User: The target is a peptidylprolyl isomerase from Ascomycota.

Target sequence: MGVTKQLISPGNGTDKPKQGDTITMEYTGTLYDANAPDNKGKQFDSSVGRGDFQTKIGVGQVIRGWDEGVLSADGGMTLGEKCRLTITGDYAYGSRGFPGLIPPNATLVFDVQLKGINSKMM

Starting nanobody, numbered sequentially along its chain: QGQLVESGGGLVQPGGSLRLSCADAGDKFESNVLAWYRQAPGKERELVARIYRDGSTYYADFVKGRFTISRDNAKSTLYLQMNSLKPEDTAMYYCARGHLVEVNKMYWGQGTRVTVSA

Predicted structure:
């Protein structure tokens, strides 16, 4: 509910981010498409090839589906983990969306890899 | 962490044209949301146009085909071509940048003034 996590590749199993940590993340975001492989429809954003994305986690700086997907879903991500987060619109961009790119109330699919927690890198 | 610096504003007669530019002085033009907003005296700041990293664009309804947003990644510059200007377009124009995933953070320039009058 809100965010569902599917493991793609395990992390180190021990190092988990905490609320307020700065994480380093690689990601690809797509619109949900029930008829597409892995439910990955049109890509709207990706960090791949552009340098990794850094953000504080658990503080509302990013969409709620990231905060909960990284920190809580299935016990939280560990360093190096790749997973697929399916995020309902209310945990993402809501009824506003991003006009021209992300429809109102869109469910999103993010493939992510946790590459760093503060100064600790995979 | 560049600084956004707008230019190209000025006084123009109705029906005229202006081209606004926004340079990112930090040369960090990696944001996936770039936009122009405007604020007329006594009014709230409103979206004019957006351009996303994939080139997709969005225009507010009042634009009605008169303005064109574009970006030049090699020059780290965002543009707004404004044609068929009307007195109602008089406002301070701001460029802005953000990241799709970072929902609470927009970076703003200082603005450039556009005045449309006879």
């Amino acid at each position: 509910m809100g965010v569902t996590k599917q493991l793609i590749s395990p992390g180190n199993g021990t190092d988990k981010p905490k609320q307020g940590d700065t994480i380093t993340m690689e990601y690809t975001g797509t619109l949900y498409d029930a008829n597409a492989p892995d439910n990955k429809g049109k890509q709207f954003d990706s960090s791949v090839g552009r340098g990794d994305f850094q953000t504080k986690i658990g503080v509302g700086q990013v969409i709620r589906g990231w905060d909960e997907g990284v920190l809580s879903a299935d016990g939280g991500m560990t360093l190096g983990e790749k997973c697929r987060l399916t995020i309902t619109g209310d945990y993402a961009y809501g009824s506003r969306g991003f006009p021209g790119l992300i429809p109102p109330n869109a469910t999103l699919v993010f493939d992510v890899q946790l590459k760093g927690i503060n100064s600790k890198m995979m | 962490q560049g600084q956004l610096v707008e230019s190209g504003g000025g006084l123009v007669q109705p029906g005229g044209s202006l081209r606004l530019s926004c340079a990112d002085a930090g040369d960090k033009f990696e944001s996936n949301v770039l936009a122009w907003y405007r604020q007329a005296p006594g009014k709230e700041r409103e979206l004019v146009a957006r351009i996303y990293r994939d080139g997709s664009t969005y225009y507010a309804d009042f634009v009605k085909g008169r303005f064109t947003i574009s970006r030049d990644n090699a020059k780290s510059t965002l543009y707004l071509q404004m044609n068929s200007l009307k007195p109602e377009d008089t406002a301070m124009y701001y460029c802005a940048r953000g990241h799709l995933v970072e929902v609470n953070k927009m970076y703003w320039g200082q603005g450039t003034r556009v005045t449309v009058s006879a």

All structures and binding effects here are computed predictions, not measurements.

What does R53→T do in the first round?

Expert: In the binder's CDR2, R53 forms a salt bridge with target D45, hydrogen bonds to the backbone of target S46 and lies against the like-charged target R50. The threonine variant is expected to be a weaker binder than the start, which remains the running best. It has no reliable modelled placement, but in this background losing the salt bridge may cost more than relieving the repulsion gains.

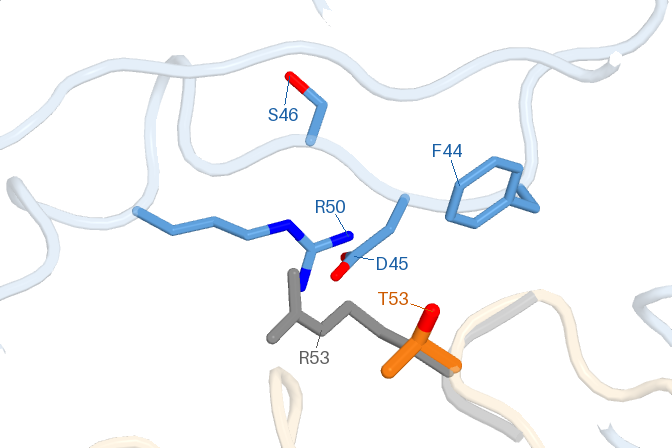
R53→T overlaid on the earlier pose, with the old side chain gray, the new one orange and target F44, D45, S46 and R50 blue. Only one of the repeated predictions is pictured each time, with dashes for its possible hydrogen bonds; the description keeps to bonds found in a majority of the models.

User: What about V103→E?

Expert: V103, in CDR3, rests on target V62 and I63 and shares a backbone hydrogen bond with target Q61. The edit scores below the running best. Its geometry is uncertain, though a charged side chain plausibly suits this hydrophobic loop patch poorly.

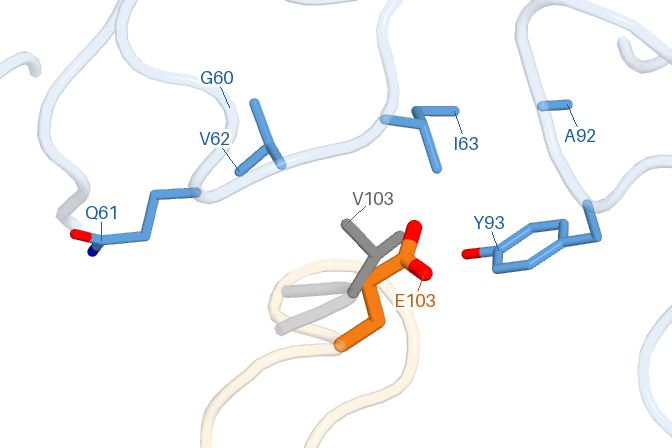
V103→E beside target Q61, V62 and I63.

User: And V101→F?

Expert: This CDR3 valine sits in a pocket of target Y27, F53, V62, W66 and F110, with a backbone hydrogen bond to target I63. Phenylalanine is expected to reduce affinity. No dependable pose emerges, so it is only an inference that the rigid ring is too bulky for the pocket.

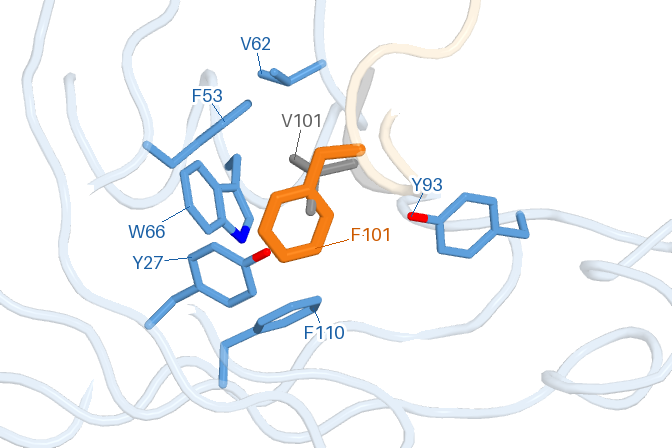
V101→F among target Y27, F53, W66 and F110.

User: How does H99→G/N104→R fare?

Expert: Both are in CDR3. H99 hydrogen bonds to target Y27 and lies against it and target F53, while N104 bonds to the backbone of target G60. The pair is inferior by the score, and its new contacts are unclear. Glycine may loosen the loop, or arginine may fit poorly, but their effects cannot be separated.

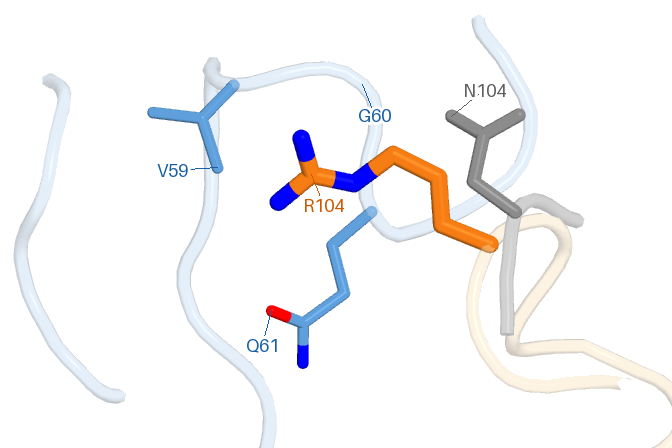
N104→R near target V59, G60 and Q61.

User: What happens with E30→K?

Expert: E30, in CDR1, only grazes target R50. With lysine the modelled interaction gets stronger, and this variant becomes the running best. K30 lies against target G51. A likely reason is that a positive charge suits a surface carrying target D45 and D52, although no new salt bridge appears.

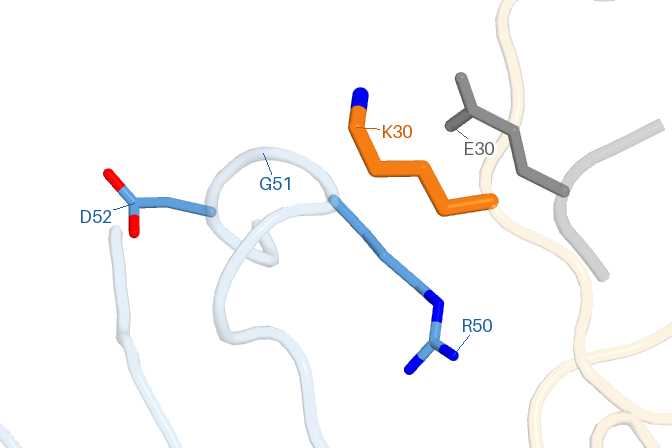
E30→K beside target R50, G51 and D52.

User: What does D54→L do on top of that?

Expert: D54, in CDR2, has just a glancing contact with target L101. The leucine variant is expected to be a stronger binder and is carried forward. L54 settles against target Q43, F44 and D45, probably adding buried nonpolar surface while removing a negative charge near target D45.

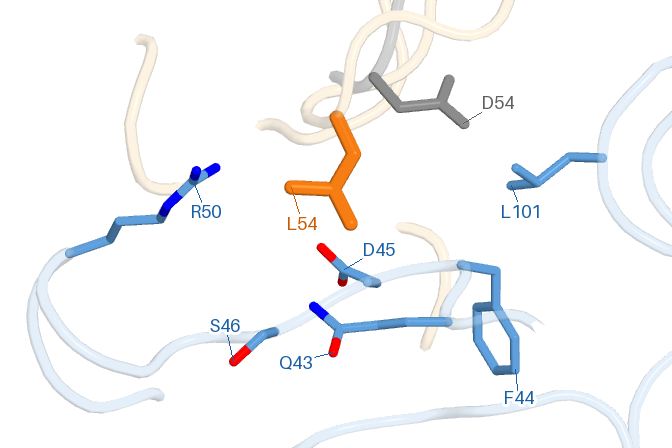
D54→L with target Q43, F44, D45 and L101.

User: How about V101→A?

Expert: Binder V101 still occupies the aromatic pocket and bonds to the backbone of target I63. Alanine scores below the running best. It keeps only the contact with target F53, the backbone bond disappears, and binder N32 no longer rests on target D45. A lone methyl group seems too small to fill the pocket.

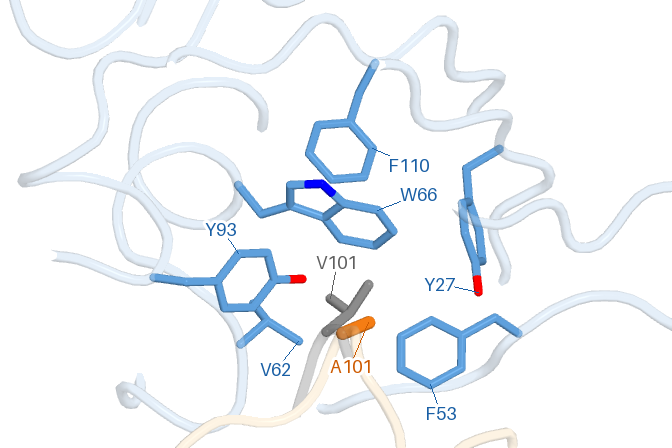
V101→A among target Y27, F53, V62, W66 and F110.

User: What is the result for L100→Y?

Expert: L100, in CDR3, touches target D45, F98 and L101, and its backbone hydrogen bonds to target Y93. Tyrosine is expected to reduce affinity greatly. The variant cannot be placed with confidence; perhaps a long ring with a polar tip cannot fit the space that leucine occupies.

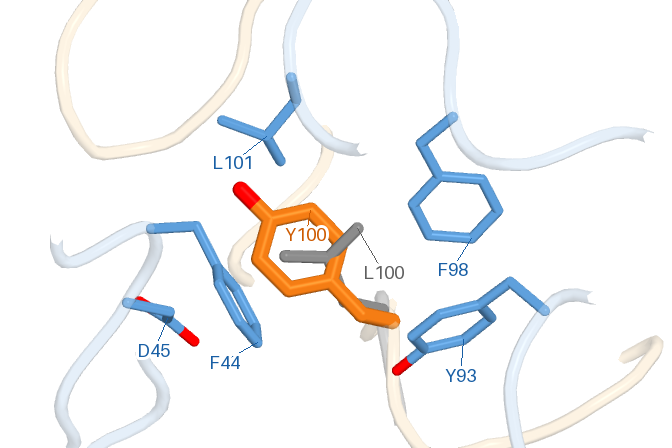
L100→Y near target D45, Y93, F98 and L101.

User: And L100→V?

Expert: This replaces the same leucine, between target D45, F98 and L101. The modelled interaction gets much weaker. Valine keeps target F98, L101 and the bond to Y93, and touches target F44 instead of D45. Binder E102 gains a hydrogen bond to target Q61, while binder V103 stops resting on that residue. These modest shifts do not explain so large a drop, though leucine's reach and shape may matter.

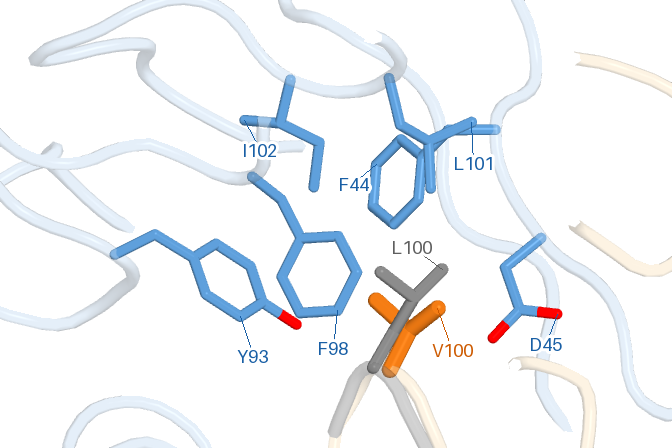
L100→V with target F44, D45, Y93, F98 and L101.

User: What does the round with E102→S show?

Expert: In the running best, E102 of CDR3 leans on target F53. Serine scores about the same and is not adopted. It only brushes target F53, Q61 and V62, which suggests that glutamate's contact and charge bring little net benefit here.

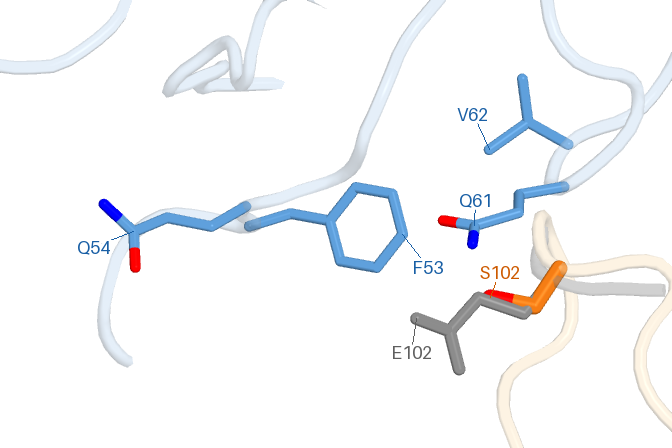
E102→S beside target F53, Q61 and V62.

User: What about Y52→V?

Expert: Y52, in CDR2, covers target F98 and L101 and hydrogen bonds to the backbone of target P99. Predicted affinity is essentially unchanged, and tyrosine stays. Valine hardly reaches the target, but binder V33 now meets target F98, binder R50 bonds to the backbone of target P99, and binder E102 bonds to target T55. These gains may offset the missing ring and the lost packing of binder N32 on target D45 and binder V103 on target Q61.

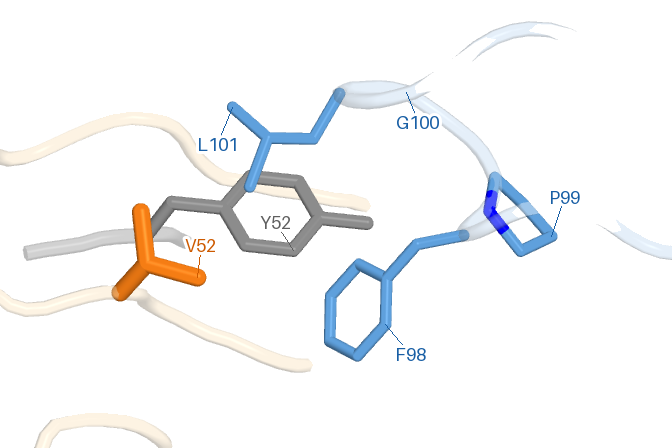
Y52→V near target F98, P99, G100 and L101.

User: How does L54→Q/Y58→K compare?

Expert: In CDR2, L54 lies along target Q43, F44 and D45, and Y58 rests on target P99 and G100. The double edit scores far below the running best and gives no trustworthy pose. Swapping two packing side chains for flexible polar ones may weaken both patches, but neither edit can be blamed individually.

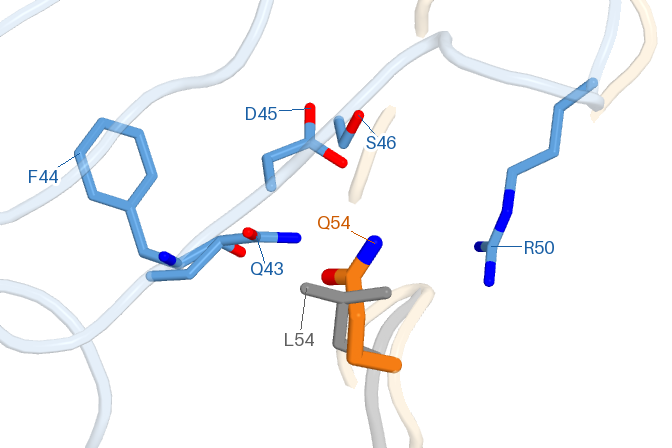
L54→Q overlaid on the earlier pose, with target Q43, F44 and D45.

User: What does V101→L do?

Expert: Binder V101 contacts target Y27, F53, V62, W66 and F110. Leucine is expected to enhance affinity and joins the running best. It keeps the aromatic contacts and the backbone bond to target I63, and now presses against I63 instead of V62. Binder E102 gains a hydrogen bond to target Q61, while binder N32 loses its hold on target D45. Leucine probably fills the pocket better than alanine or valine, without phenylalanine's rigid bulk.

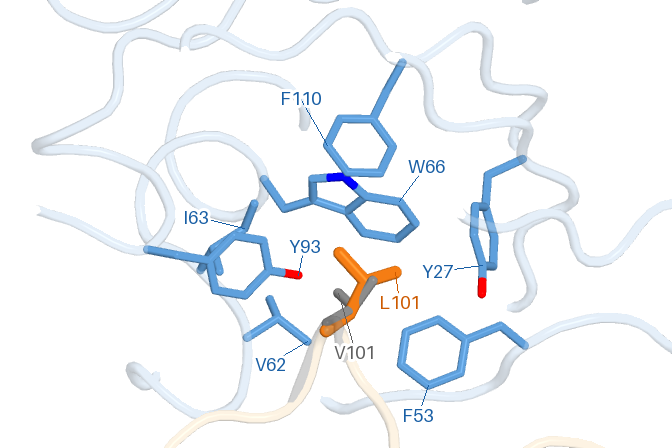
V101→L among target Y27, F53, I63, W66 and F110.

User: And R53→T/E102→I?

Expert: At this point binder R53 has a salt bridge with target D45 and hydrogen bonds to target Y27 and the S46 backbone. Binder E102 touches target F53 and bonds to target Q61. The pair is superior by the score, so both edits are carried forward.

Binder T53 sits against target D45 and hydrogen bonds to it, while its backbone bonds to target R50. Binder I102 lies on target F53 and Q61. Elsewhere, binder K30 gains contact with target R50 and binder L54 with target F44, while binder R50 leaves target F98. Isoleucine may suit the aromatic neighbour, and threonine may fit better after the intervening edits. Since R53→T alone scores below the start, context seems to matter, and neither edit can take the credit.

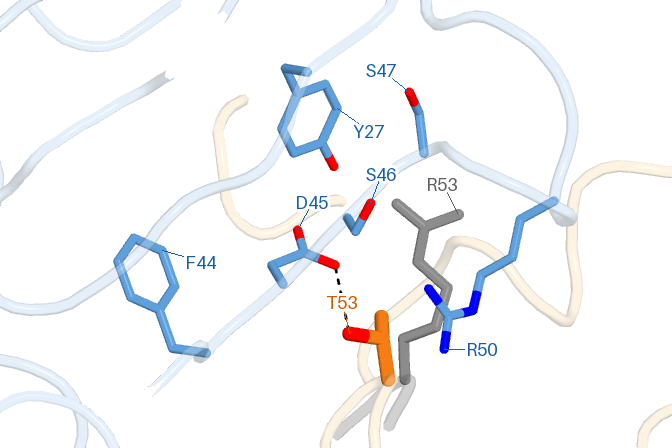
R53→T with target Y27, D45, S46 and R50.

User: What happens with H99→S?

Expert: Binder H99 lies against target Y27 and F53 and hydrogen bonds to that tyrosine. With serine the modelled interaction gets weaker, so histidine stays. Only a faint contact with target F53 remains. Serine is probably too short to supply either the hydrogen bond or the ring's packing surface.

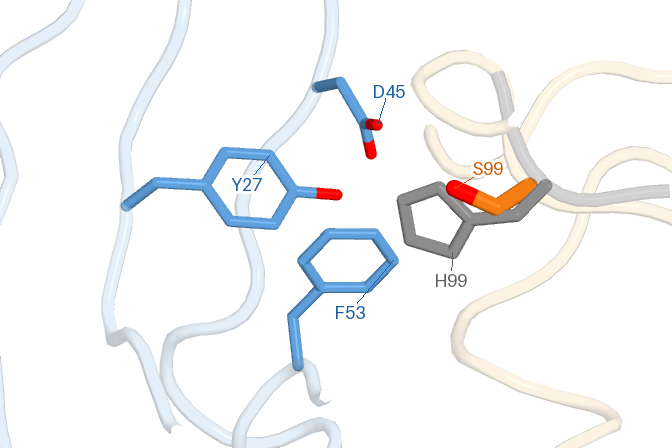
H99→S near target Y27, D45 and F53.

User: How about S56→M?

Expert: S56, in CDR2, skims target G100 and L101. Methionine scores level with the running best and is not kept. It does make fuller contact with target L101, but perhaps buries too little surface to pay for ordering a flexible side chain.

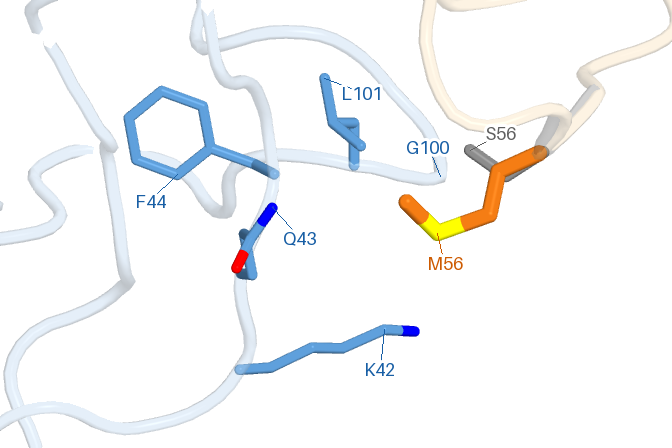
S56→M beside target Q43, F44, G100 and L101.

User: What does Y52→V do in the current running best?

Expert: Binder Y52 still covers target F98 and L101 and bonds to the backbone of target P99. Here the variant is expected to be a weaker binder, so tyrosine is retained. Valine touches only target L101. Binder V33 and R50 reach target F98, and binder R50 bonds to the backbone of target P99, but binder T53 loses its packing against target D45. That loss may matter, although the contacts do not clearly explain why the same edit is neutral in the earlier background.

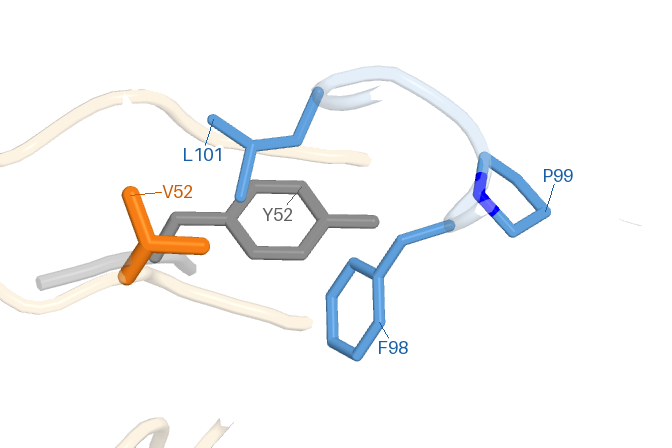
Y52→V with target F98, P99 and L101.

User: Which design is best overall?

Expert: It carries E30→K/R53→T/D54→L/V101→L/E102→I. It is expected to be a much stronger binder than the start, and its interface is predicted with confidence.

Its sequence: QGQLVESGGGLVQPGGSLRLSCADAGDKFKSNVLAWYRQAPGKERELVARIYTLGSTYYADFVKGRFTISRDNAKSTLYLQMNSLKPEDTAMYYCARGHLLIVNKMYWGQGTRVTVSA

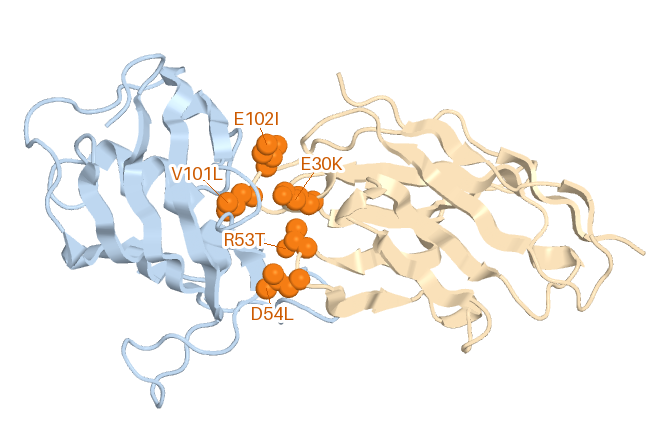
The whole final complex, with the target pale blue, the binder pale orange and the side chains that differ from the start as orange spheres.

User: What does this target want from a binder?

Expert: The predictions favor a CDR3 with well-sized aliphatic side chains. Binder position 101 does best with leucine, in the pocket of target Y27, F53, I63, W66 and F110. Binder position 100 also prefers leucine, against target F44, D45, F98 and L101. Around them, binder H99 offers a ring and a hydrogen bond to target Y27, and binder V103 covers target V62 and I63. Backbone hydrogen bonds to target Q61, I63 and Y93 appear to anchor the loop. Binder position 102 is more tolerant, with isoleucine favored in combination with T53.

Outside CDR3, the predictions favor lysine at binder position 30, leucine at 54 against target Q43, F44 and D45, and tyrosine at 52 on the target's F98 to L101 loop, where binder Y58 also rests. Methionine at binder position 56 brings no predicted gain.

They disfavor alanine or phenylalanine at binder position 101, glutamate at 103, serine at 99 and, especially, tyrosine or valine at 100 or the polar pair L54→Q/Y58→K. Edits at binder positions 52 and 53 appear to depend on the rest of the design, so they are best judged in the sequence that will carry them.